Residue replacements in a minibinder against SecB

The target was the preprotein translocase subunit SecB from an unclassified Flavonifractor, possibly one domain of it: MSSTGNVESIVKLKHLYFDKINFWRSGAKVSANDLVLNFTKSYEFNEAHDGCLVRLECNIHDATNAIIRLSVSVTGEFLCSETNLVRRDQLLRKNTLAILFPYVRSQISLVTAQPELVPIVLPPMNIESVFENSEES

The starting design was a 79-residue minibinder: SVTLTLKEAYEIFERAFAEALKDIRESAREVKRRRGKGDIPSREEAKEAMRDVRGAYMDDSEEVLEAFAEAFLEVLRNN

In silico complex, binder last:
């Protein structure tokens, strides 16, 4: 009751799994600055709208799409105890992405820690802001 | 969906980081004005206080948390 500002206790991650990890490289040198990142998200709410399966996917390729390609997708099952319906929807759509993003970031670094490849490391950016400041889908 | 280069992703992060540091320094100056140089918190106390601020601006990173704590303490000590 007194912890209304504590998002971790309000939004609970119950189940998490990577539903896709695909990695291919030609073996040619990769220029990190030119890598193209694509983020997608999706939501599947339950009937009570107090829970959601949230998916966050990052697709990475070089500018020519011929040297390196990587896809990582994670799904999290979330419950939200917030009683205000508008704020609950916002938490389930936004804070859930912020919870999932470190998992995607870590997995990308882990997969790309390969011989003769500089690991691809995403910055610890606010993924929700990235979606908000760009085109909507 | 959102598409951007890795370079652009780092530019977004750097702008958010700079804004967060600005806000942290402003907060530290206000604390200093109210209390003076009295009891300066430890590094660990400052890091704990910065956890809430970090969450408002960017993702979890110990390096970010350390930088925020140091910026806060720097203001309290001298500036």
């Amino acid at each position: 009751m007194s912890s209304t500002g504590n998002v971790e206790s309000i939004v609970k991650l119950k189940h998490l799994y990577f539903d896709k990890i695909n990695f291919w490289r030609s073996g040619a040198k990769v220029s990190a600055n030119d890598l193209v990142l694509n983020f997608t998200k999706s939501y599947e709410f339950n009937e009570a709208h107090d829970g959601c399966l949230v998916r966050l996917e990052c697709n990475i390729h070089d500018a020519t799409n011929a040297i390196i390609r990587l896809s990582v997708s994670v799904t999290g099952e979330f419950l939200c105890s917030e009683t205000n319906l508008v704020r609950r929807d916002q938490l389930l759509r936004k804070n859930t992405l912020a919870i999932l993003f470190p998992y995607v970031r870590s997995q990308i670094s882990l997969v790309t820690a390969q011989p003769e490849l500089v690991p691809i490391v995403l910055p610890p950016m606010n993924i929700e802001s990235v979606f908000e400041n760009s085109e909507e889908s | 969906s959102v598409t951007l280069t890795l370079k652009e992703a780092y530019e977004i992060f750097e702008r958010a980081f700079a804004e967060a540091l600005k806000d942290i320094r402003e907060s530290a100056r206000e604390v200093k004005r109210r209390r003076g140089k009295g009891d300066i918190p430890s590094r660990e106390e400052a890091k704990e206080a910065m956890r809430d601020v970090r969450g408002a601006y960017m993702d979890d990173s110990e390096e970010v948390l350390e930088a925020f704590a140091e910026a806060f303490l720097e203001v309290l000590r001298n500036n």

All structures and binding effects described here were predicted by computation, not measured.

At the start, the binder's N-terminal strand paired with the target strand carrying Leu37 and Phe39. Its first helix lay against the target loop from Val121 to Met125, and the loop after its second helix reached target Phe101, Pro102 and Pro124. Each variant was made from, and compared with, the baseline, meaning the best design so far.

1. L4E/Y10M/D59A replaced binder Leu4, which paired with target Leu37 and touched Phe39; Tyr10, which met target Val121 and Pro123; and Asp59, which lay against target Phe101, Pro102 and Pro124. The combination was predicted to be strongly deleterious. No reliable binding pose emerged. A charge beside target Phe39 may have been costly, but the replacements were not separated.

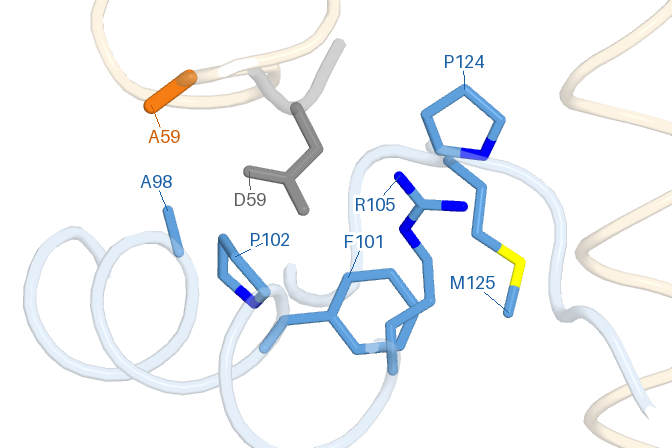
D59A, overlaid on the earlier pose near target Phe101, Pro102 and Pro124, with the old side chain gray, the new one orange and target residues blue. The close-ups each come from a single predicted structure, whose polar contacts are dashed; a bond that most other predictions lack is treated as absent in the text.

2. L4A/L6A/Y57W changed binder Leu4, beside target Phe39; Leu6, nestled among target Ala32, Leu35 and Leu122; and Tyr57, which grazed target Asn126. Predicted affinity was far lower. The binder could not be placed with confidence. Shortening both leucines plausibly removed hydrophobic anchoring, although the tryptophan may also have contributed.

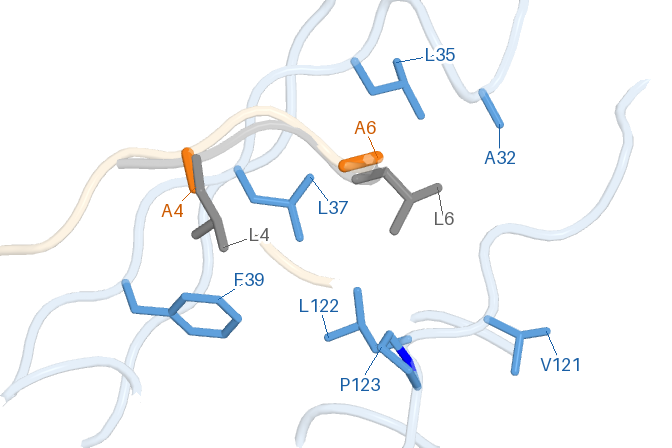
L6A and L4A near target Ala32, Leu35, Leu37, Phe39 and Leu122.

3. D59M replaced the binder's loop aspartate, which touched target Phe101 and Pro102 and shared a backbone hydrogen bond with Pro124. It was predicted to improve binding and became the baseline. Met59 itself only brushed target Pro124, but binder Met58 reached target Ala98, and binder Val2 and Tyr57 gained backbone hydrogen bonds to target Asn38 and Asn126, respectively. The benefit may therefore have come from the loop settling differently.

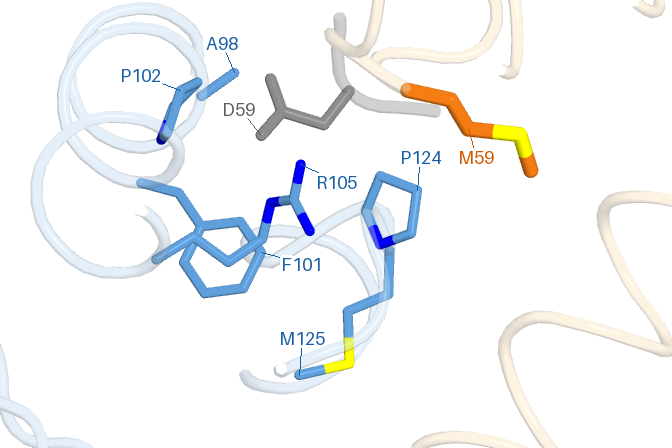
D59M near target Ala98, Phe101, Pro102 and Pro124.

4. V64A shortened a valine in the binder's third helix that lightly touched target Pro124. The variant was expected to be a weaker binder. Ala64 made no lasting contact, the newly gained hydrogen bonds disappeared, and binder Phe13 left target Met125. The valine's bulk probably supported the surrounding interface.

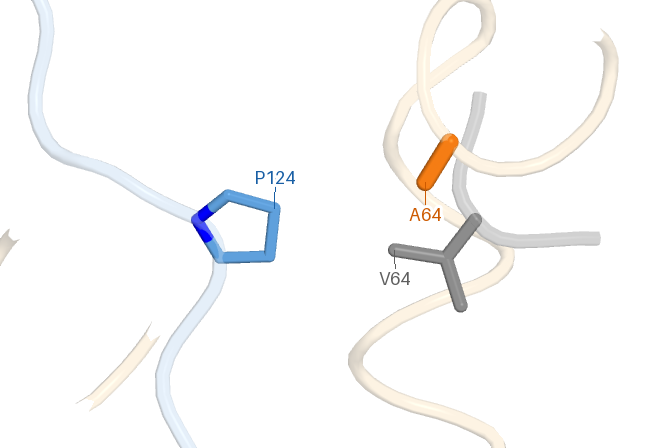
V64A beside target Pro124.

5. D60N exchanged a binder loop aspartate resting on target Pro102 for its amide counterpart. Predicted affinity was higher, and the replacement was carried forward with Met59. Asn60 hydrogen-bonded to the backbone of target Ala98. An amide can donate a hydrogen bond where a carboxylate cannot, and shedding charge may itself have suited this largely nonpolar patch.

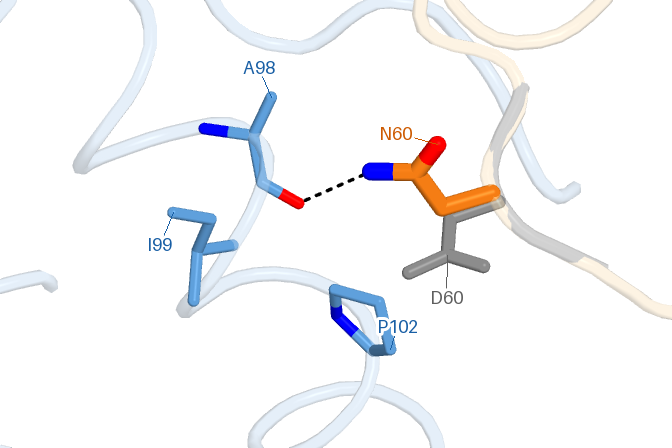
D60N near target Ala98, Ile99 and Pro102.

6. V2H/Y10S/Y57N altered binder Val2, which sat against target Val130, Phe131 and Ser134, along with Tyr10 and Tyr57, hydrogen-bonded to target Val121 and Asn126, respectively. Together they were predicted to impair binding severely. His2 kept the strand pairing but lost target Phe131, Ser10 only skimmed target Pro123, and Asn57 shifted to target Ala98. Lost nonpolar packing was a likely cause, though no single replacement could be blamed.

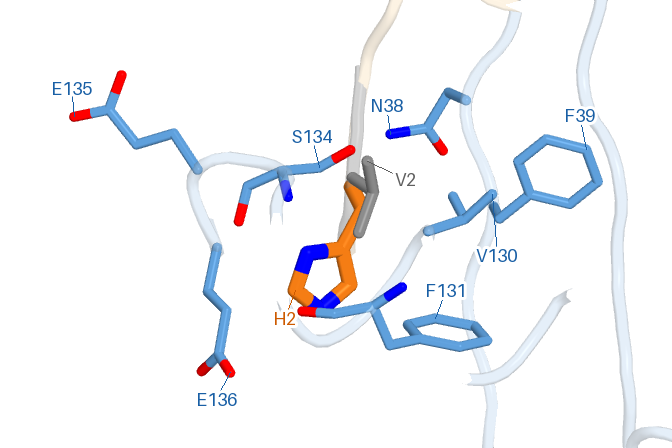
V2H near target Phe39, Val130, Phe131 and Ser134.

7. V64K put lysine in place of binder Val64, which now rested on target Pro124. Predicted affinity fell sharply. Lys64 found no stable partner, and binder Phe13, Tyr57 and Met58 lost contacts with target Met125, Asn126 and Ala98, respectively. Taken with V64A, this suggested a need for compact hydrophobic bulk.

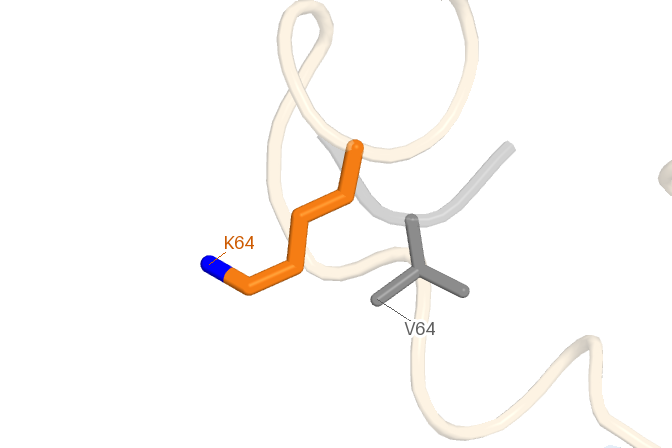
V64K, with the earlier binder overlaid on the new pose.

8. T3V swapped the hydroxyl of binder Thr3, a strand residue hydrogen-bonded to target Asn38, for a methyl group. The change was predicted to be neutral and was not kept. Val3 leaned on the same asparagine, so a similarly branched side chain apparently sufficed without the bond.

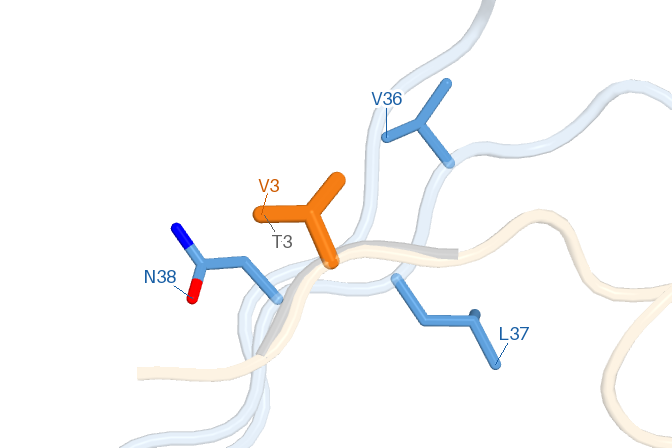
T3V near target Val36, Leu37 and Asn38.

9. L4F enlarged binder Leu4, which paired with target Leu37 and touched Phe39. This was predicted to be deleterious. Phe4 reached further, to target Met125 and Val130, but binder Phe13 lost target Met125 and binder Tyr57 lost its bond to target Asn126. The ring seemed to win its contacts at the expense of others.

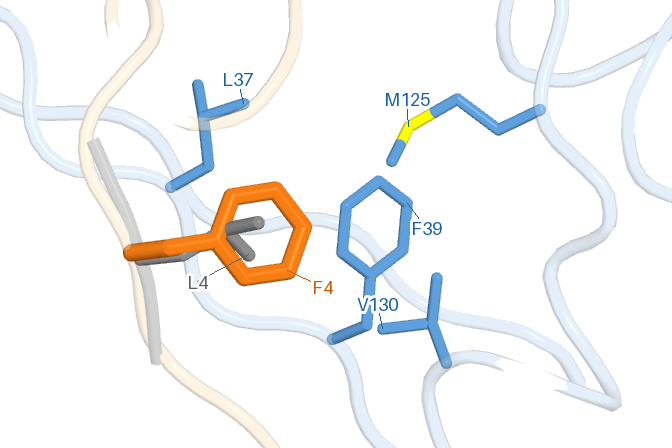
L4F among target Leu37, Phe39, Met125 and Val130.

10. L4I replaced the same binder leucine, next to target Phe39, with its isomer. Predicted affinity was about the same, and leucine stayed. Ile4 preserved the backbone pairing and lay against target Leu37 instead of Phe39, consistent with a site suited to medium-sized aliphatic residues.

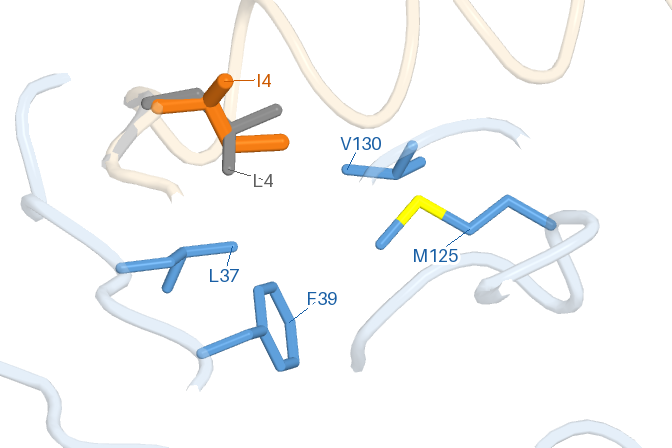
L4I among target Leu37, Phe39, Met125 and Val130.

11. R51D reversed the charge of binder Arg51, a second-helix residue with no persistent target contact. It was predicted to be neutral, leaving the baseline unchanged. Asp51 also lacked a partner, which probably explained why charge mattered little in this pose.

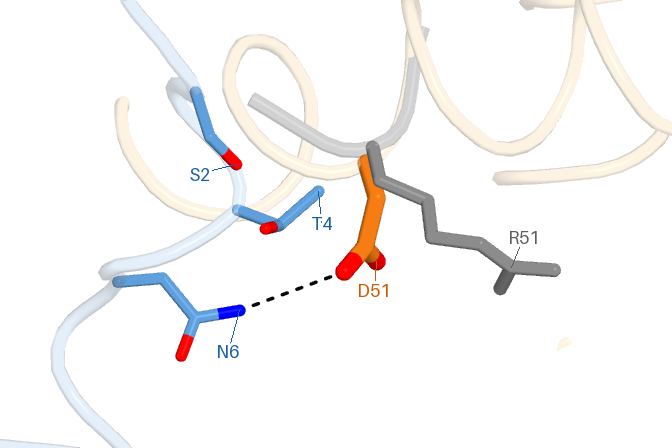
R51D near target Ser2, Thr4 and Asn6.

12. N60H replaced binder Asn60, hydrogen-bonded to the backbone of target Ala98. The variant was expected to bind about equally well and was not adopted. His60 rested against that alanine, while binder Asp52 gained a backbone hydrogen bond to target Thr4. Since histidine is also mostly uncharged, avoiding the carboxylate may have mattered more than one particular bond.

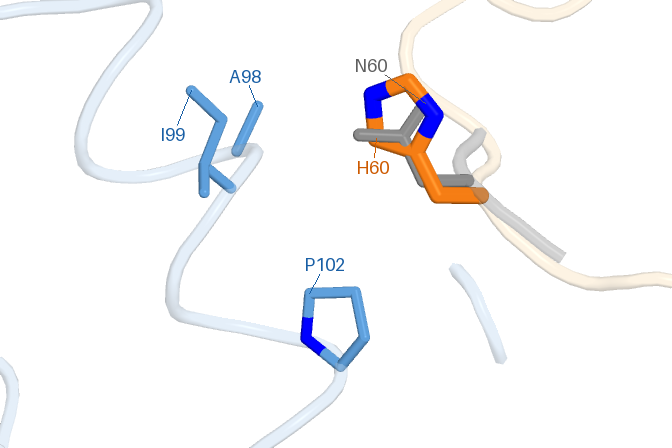
N60H near target Ala98, Ile99 and Pro102.

13. E48F placed an aromatic ring at binder Glu48, which had no regular contact with the target. Predicted binding hardly changed, and glutamate remained. Phe48 was equally unengaged, presumably having no firm surface to bury itself against.

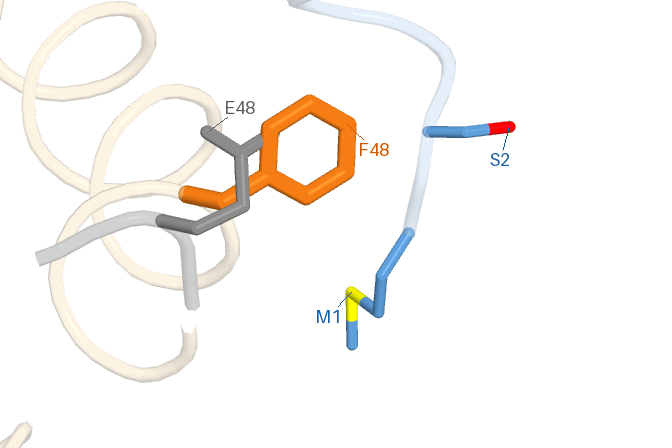
E48F near target Met1 and Ser2.

14. Y10R replaced binder Tyr10, which lay on target Pro123 and hydrogen-bonded to the Val121 backbone. The predicted effect was neutral, so tyrosine was retained. Arg10 bonded to target Asn33 instead, perhaps offsetting the lost contacts.

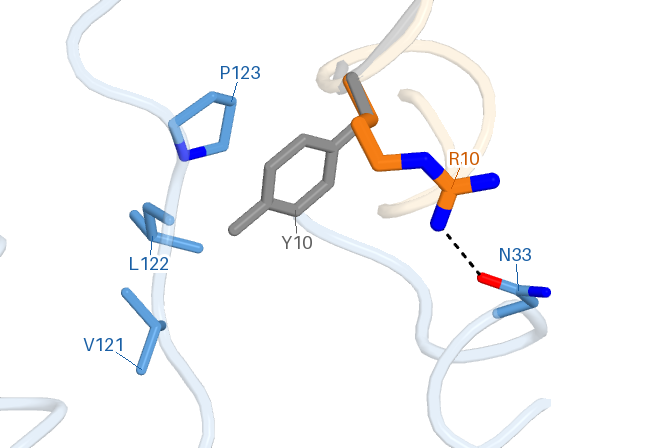
Y10R near target Asn33, Val121 and Pro123.

15. Y57W enlarged binder Tyr57, which made a backbone hydrogen bond to target Asn126. It was predicted to impair binding. Trp57 spread over target Pro124, Met125 and Asn126, but that bond vanished, as did the one between binder Asn60 and target Ala98. The larger ring probably displaced the adjoining binder loop.

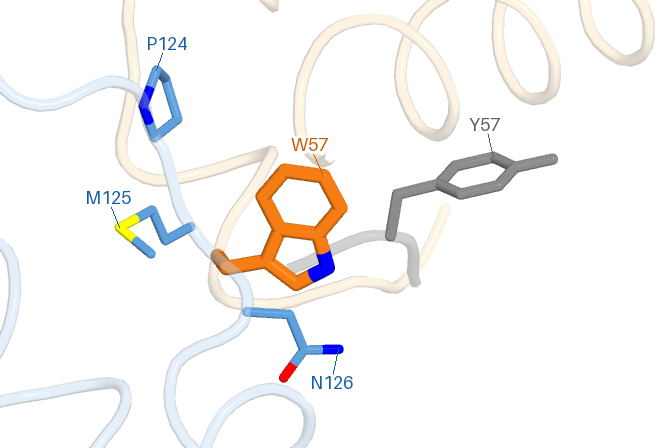
Y57W near target Pro124, Met125 and Asn126, with the earlier binder overlaid on the new pose.

16. G55F/A56K/M59D changed binder Gly55 and Ala56, neither in steady contact with the target, and Met59, which grazed target Pro124. The variant was expected to be a stronger binder and became the baseline. Phe55 lay against target Asn95 and Ala98, and both it and Lys56 made backbone hydrogen bonds to target Asn126, while binder Tyr57 lost its own. The restored Asp59 regained its packing and formed a salt bridge with target Arg105, and binder Arg51 and Arg54 formed others with target Glu8. No replacement could be credited alone, but the earlier D59M result suggested that aspartate's value depended on its neighbors.

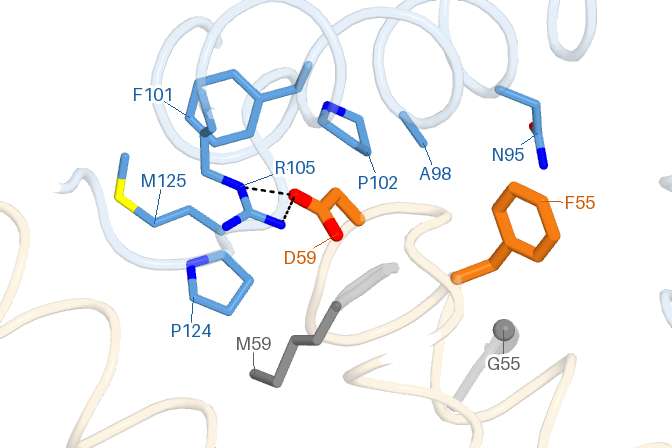
M59D and G55F near target Asn95, Ala98, Phe101, Pro102 and Arg105.

17. F55P/M58F/N60L replaced binder Phe55, on target Asn95 and Ala98; Met58, on target Pro124; and Asn60, on target Ala98 and Ile99. Predicted affinity was much lower. Pro55 and Phe58 made only glancing contacts, Leu60 held none, and the salt bridges to target Glu8 and Arg105 were lost. Proline, lacking a backbone NH, may have distorted the helix, though its effect was not isolated.

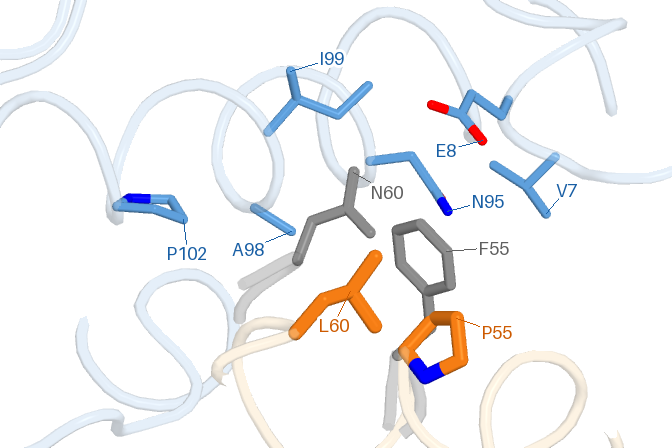
F55P and N60L near target Glu8, Asn95, Ala98 and Ile99.

18. Y57R replaced binder Tyr57, by now only lightly touching target Met125 and Asn126. It was predicted to be highly deleterious. Arg57 brushed target Asn126 and Ser129, binder Phe55 lost its bond to target Asn126, and binder Met58 left target Pro124. Tyrosine's own faint contacts did not explain so large an effect; it may have held its neighbors in position.

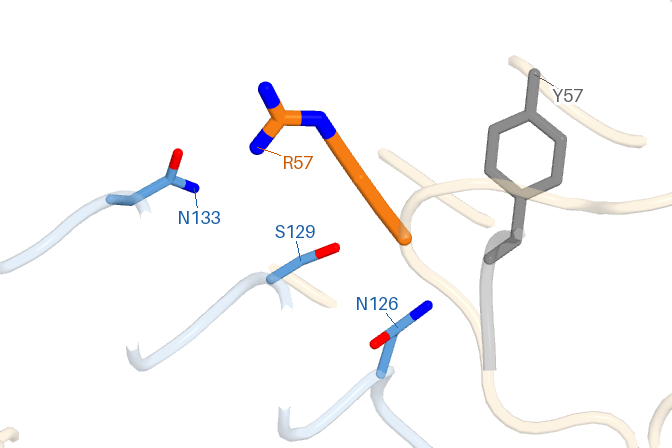
Y57R near target Asn126, Ser129 and Asn133.

19. K7L changed binder Lys7, which touched target Asn33 and shared a backbone hydrogen bond with it. The replacement was predicted to be neutral and was not kept. Leu7 scarcely reached that asparagine, suggesting that the contact contributed little.

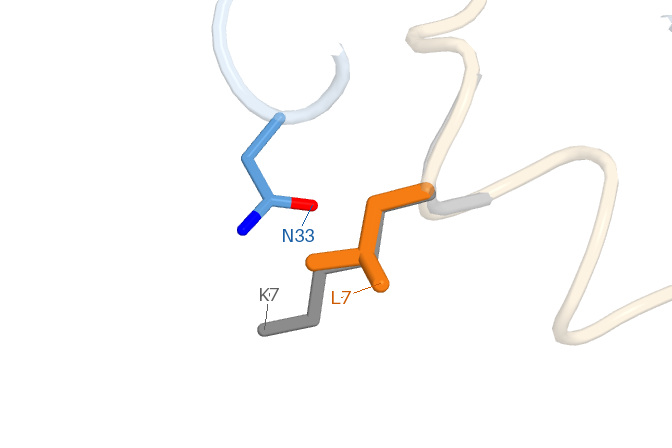
K7L beside target Asn33.

The best design overall was variant 16, which differed from the start by G55F/A56K/D60N and had a confidently modelled interface and far higher predicted affinity: SVTLTLKEAYEIFERAFAEALKDIRESAREVKRRRGKGDIPSREEAKEAMRDVRFKYMDNSEEVLEAFAEAFLEVLRNN

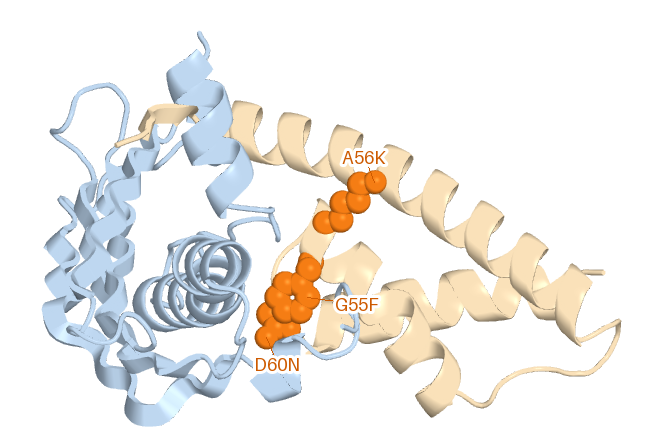
The final complex, with the target pale blue, the binder pale orange and side chains that differ from the start as orange spheres.

The predictions favored a binder that paired its strand with target Leu37 and Phe39 and covered the nearby nonpolar surface with its own Val2, Leu4, Leu6 and Phe13. Binder position 4 suited leucine or isoleucine, while position 3 accepted threonine or valine, and position 10 tyrosine or arginine. Around target Ala98 and Pro124 to Asn126, they favored binder Tyr57, Val64 and an uncharged polar residue at 60. Binder Phe55, Lys56 and Asp59 were favored as a set, accompanied by salt bridges to target Glu8 and Arg105. The predictions argued against phenylalanine at binder position 4, tryptophan or arginine at 57, and alanine or lysine at 64, each of which cost contacts elsewhere in the interface.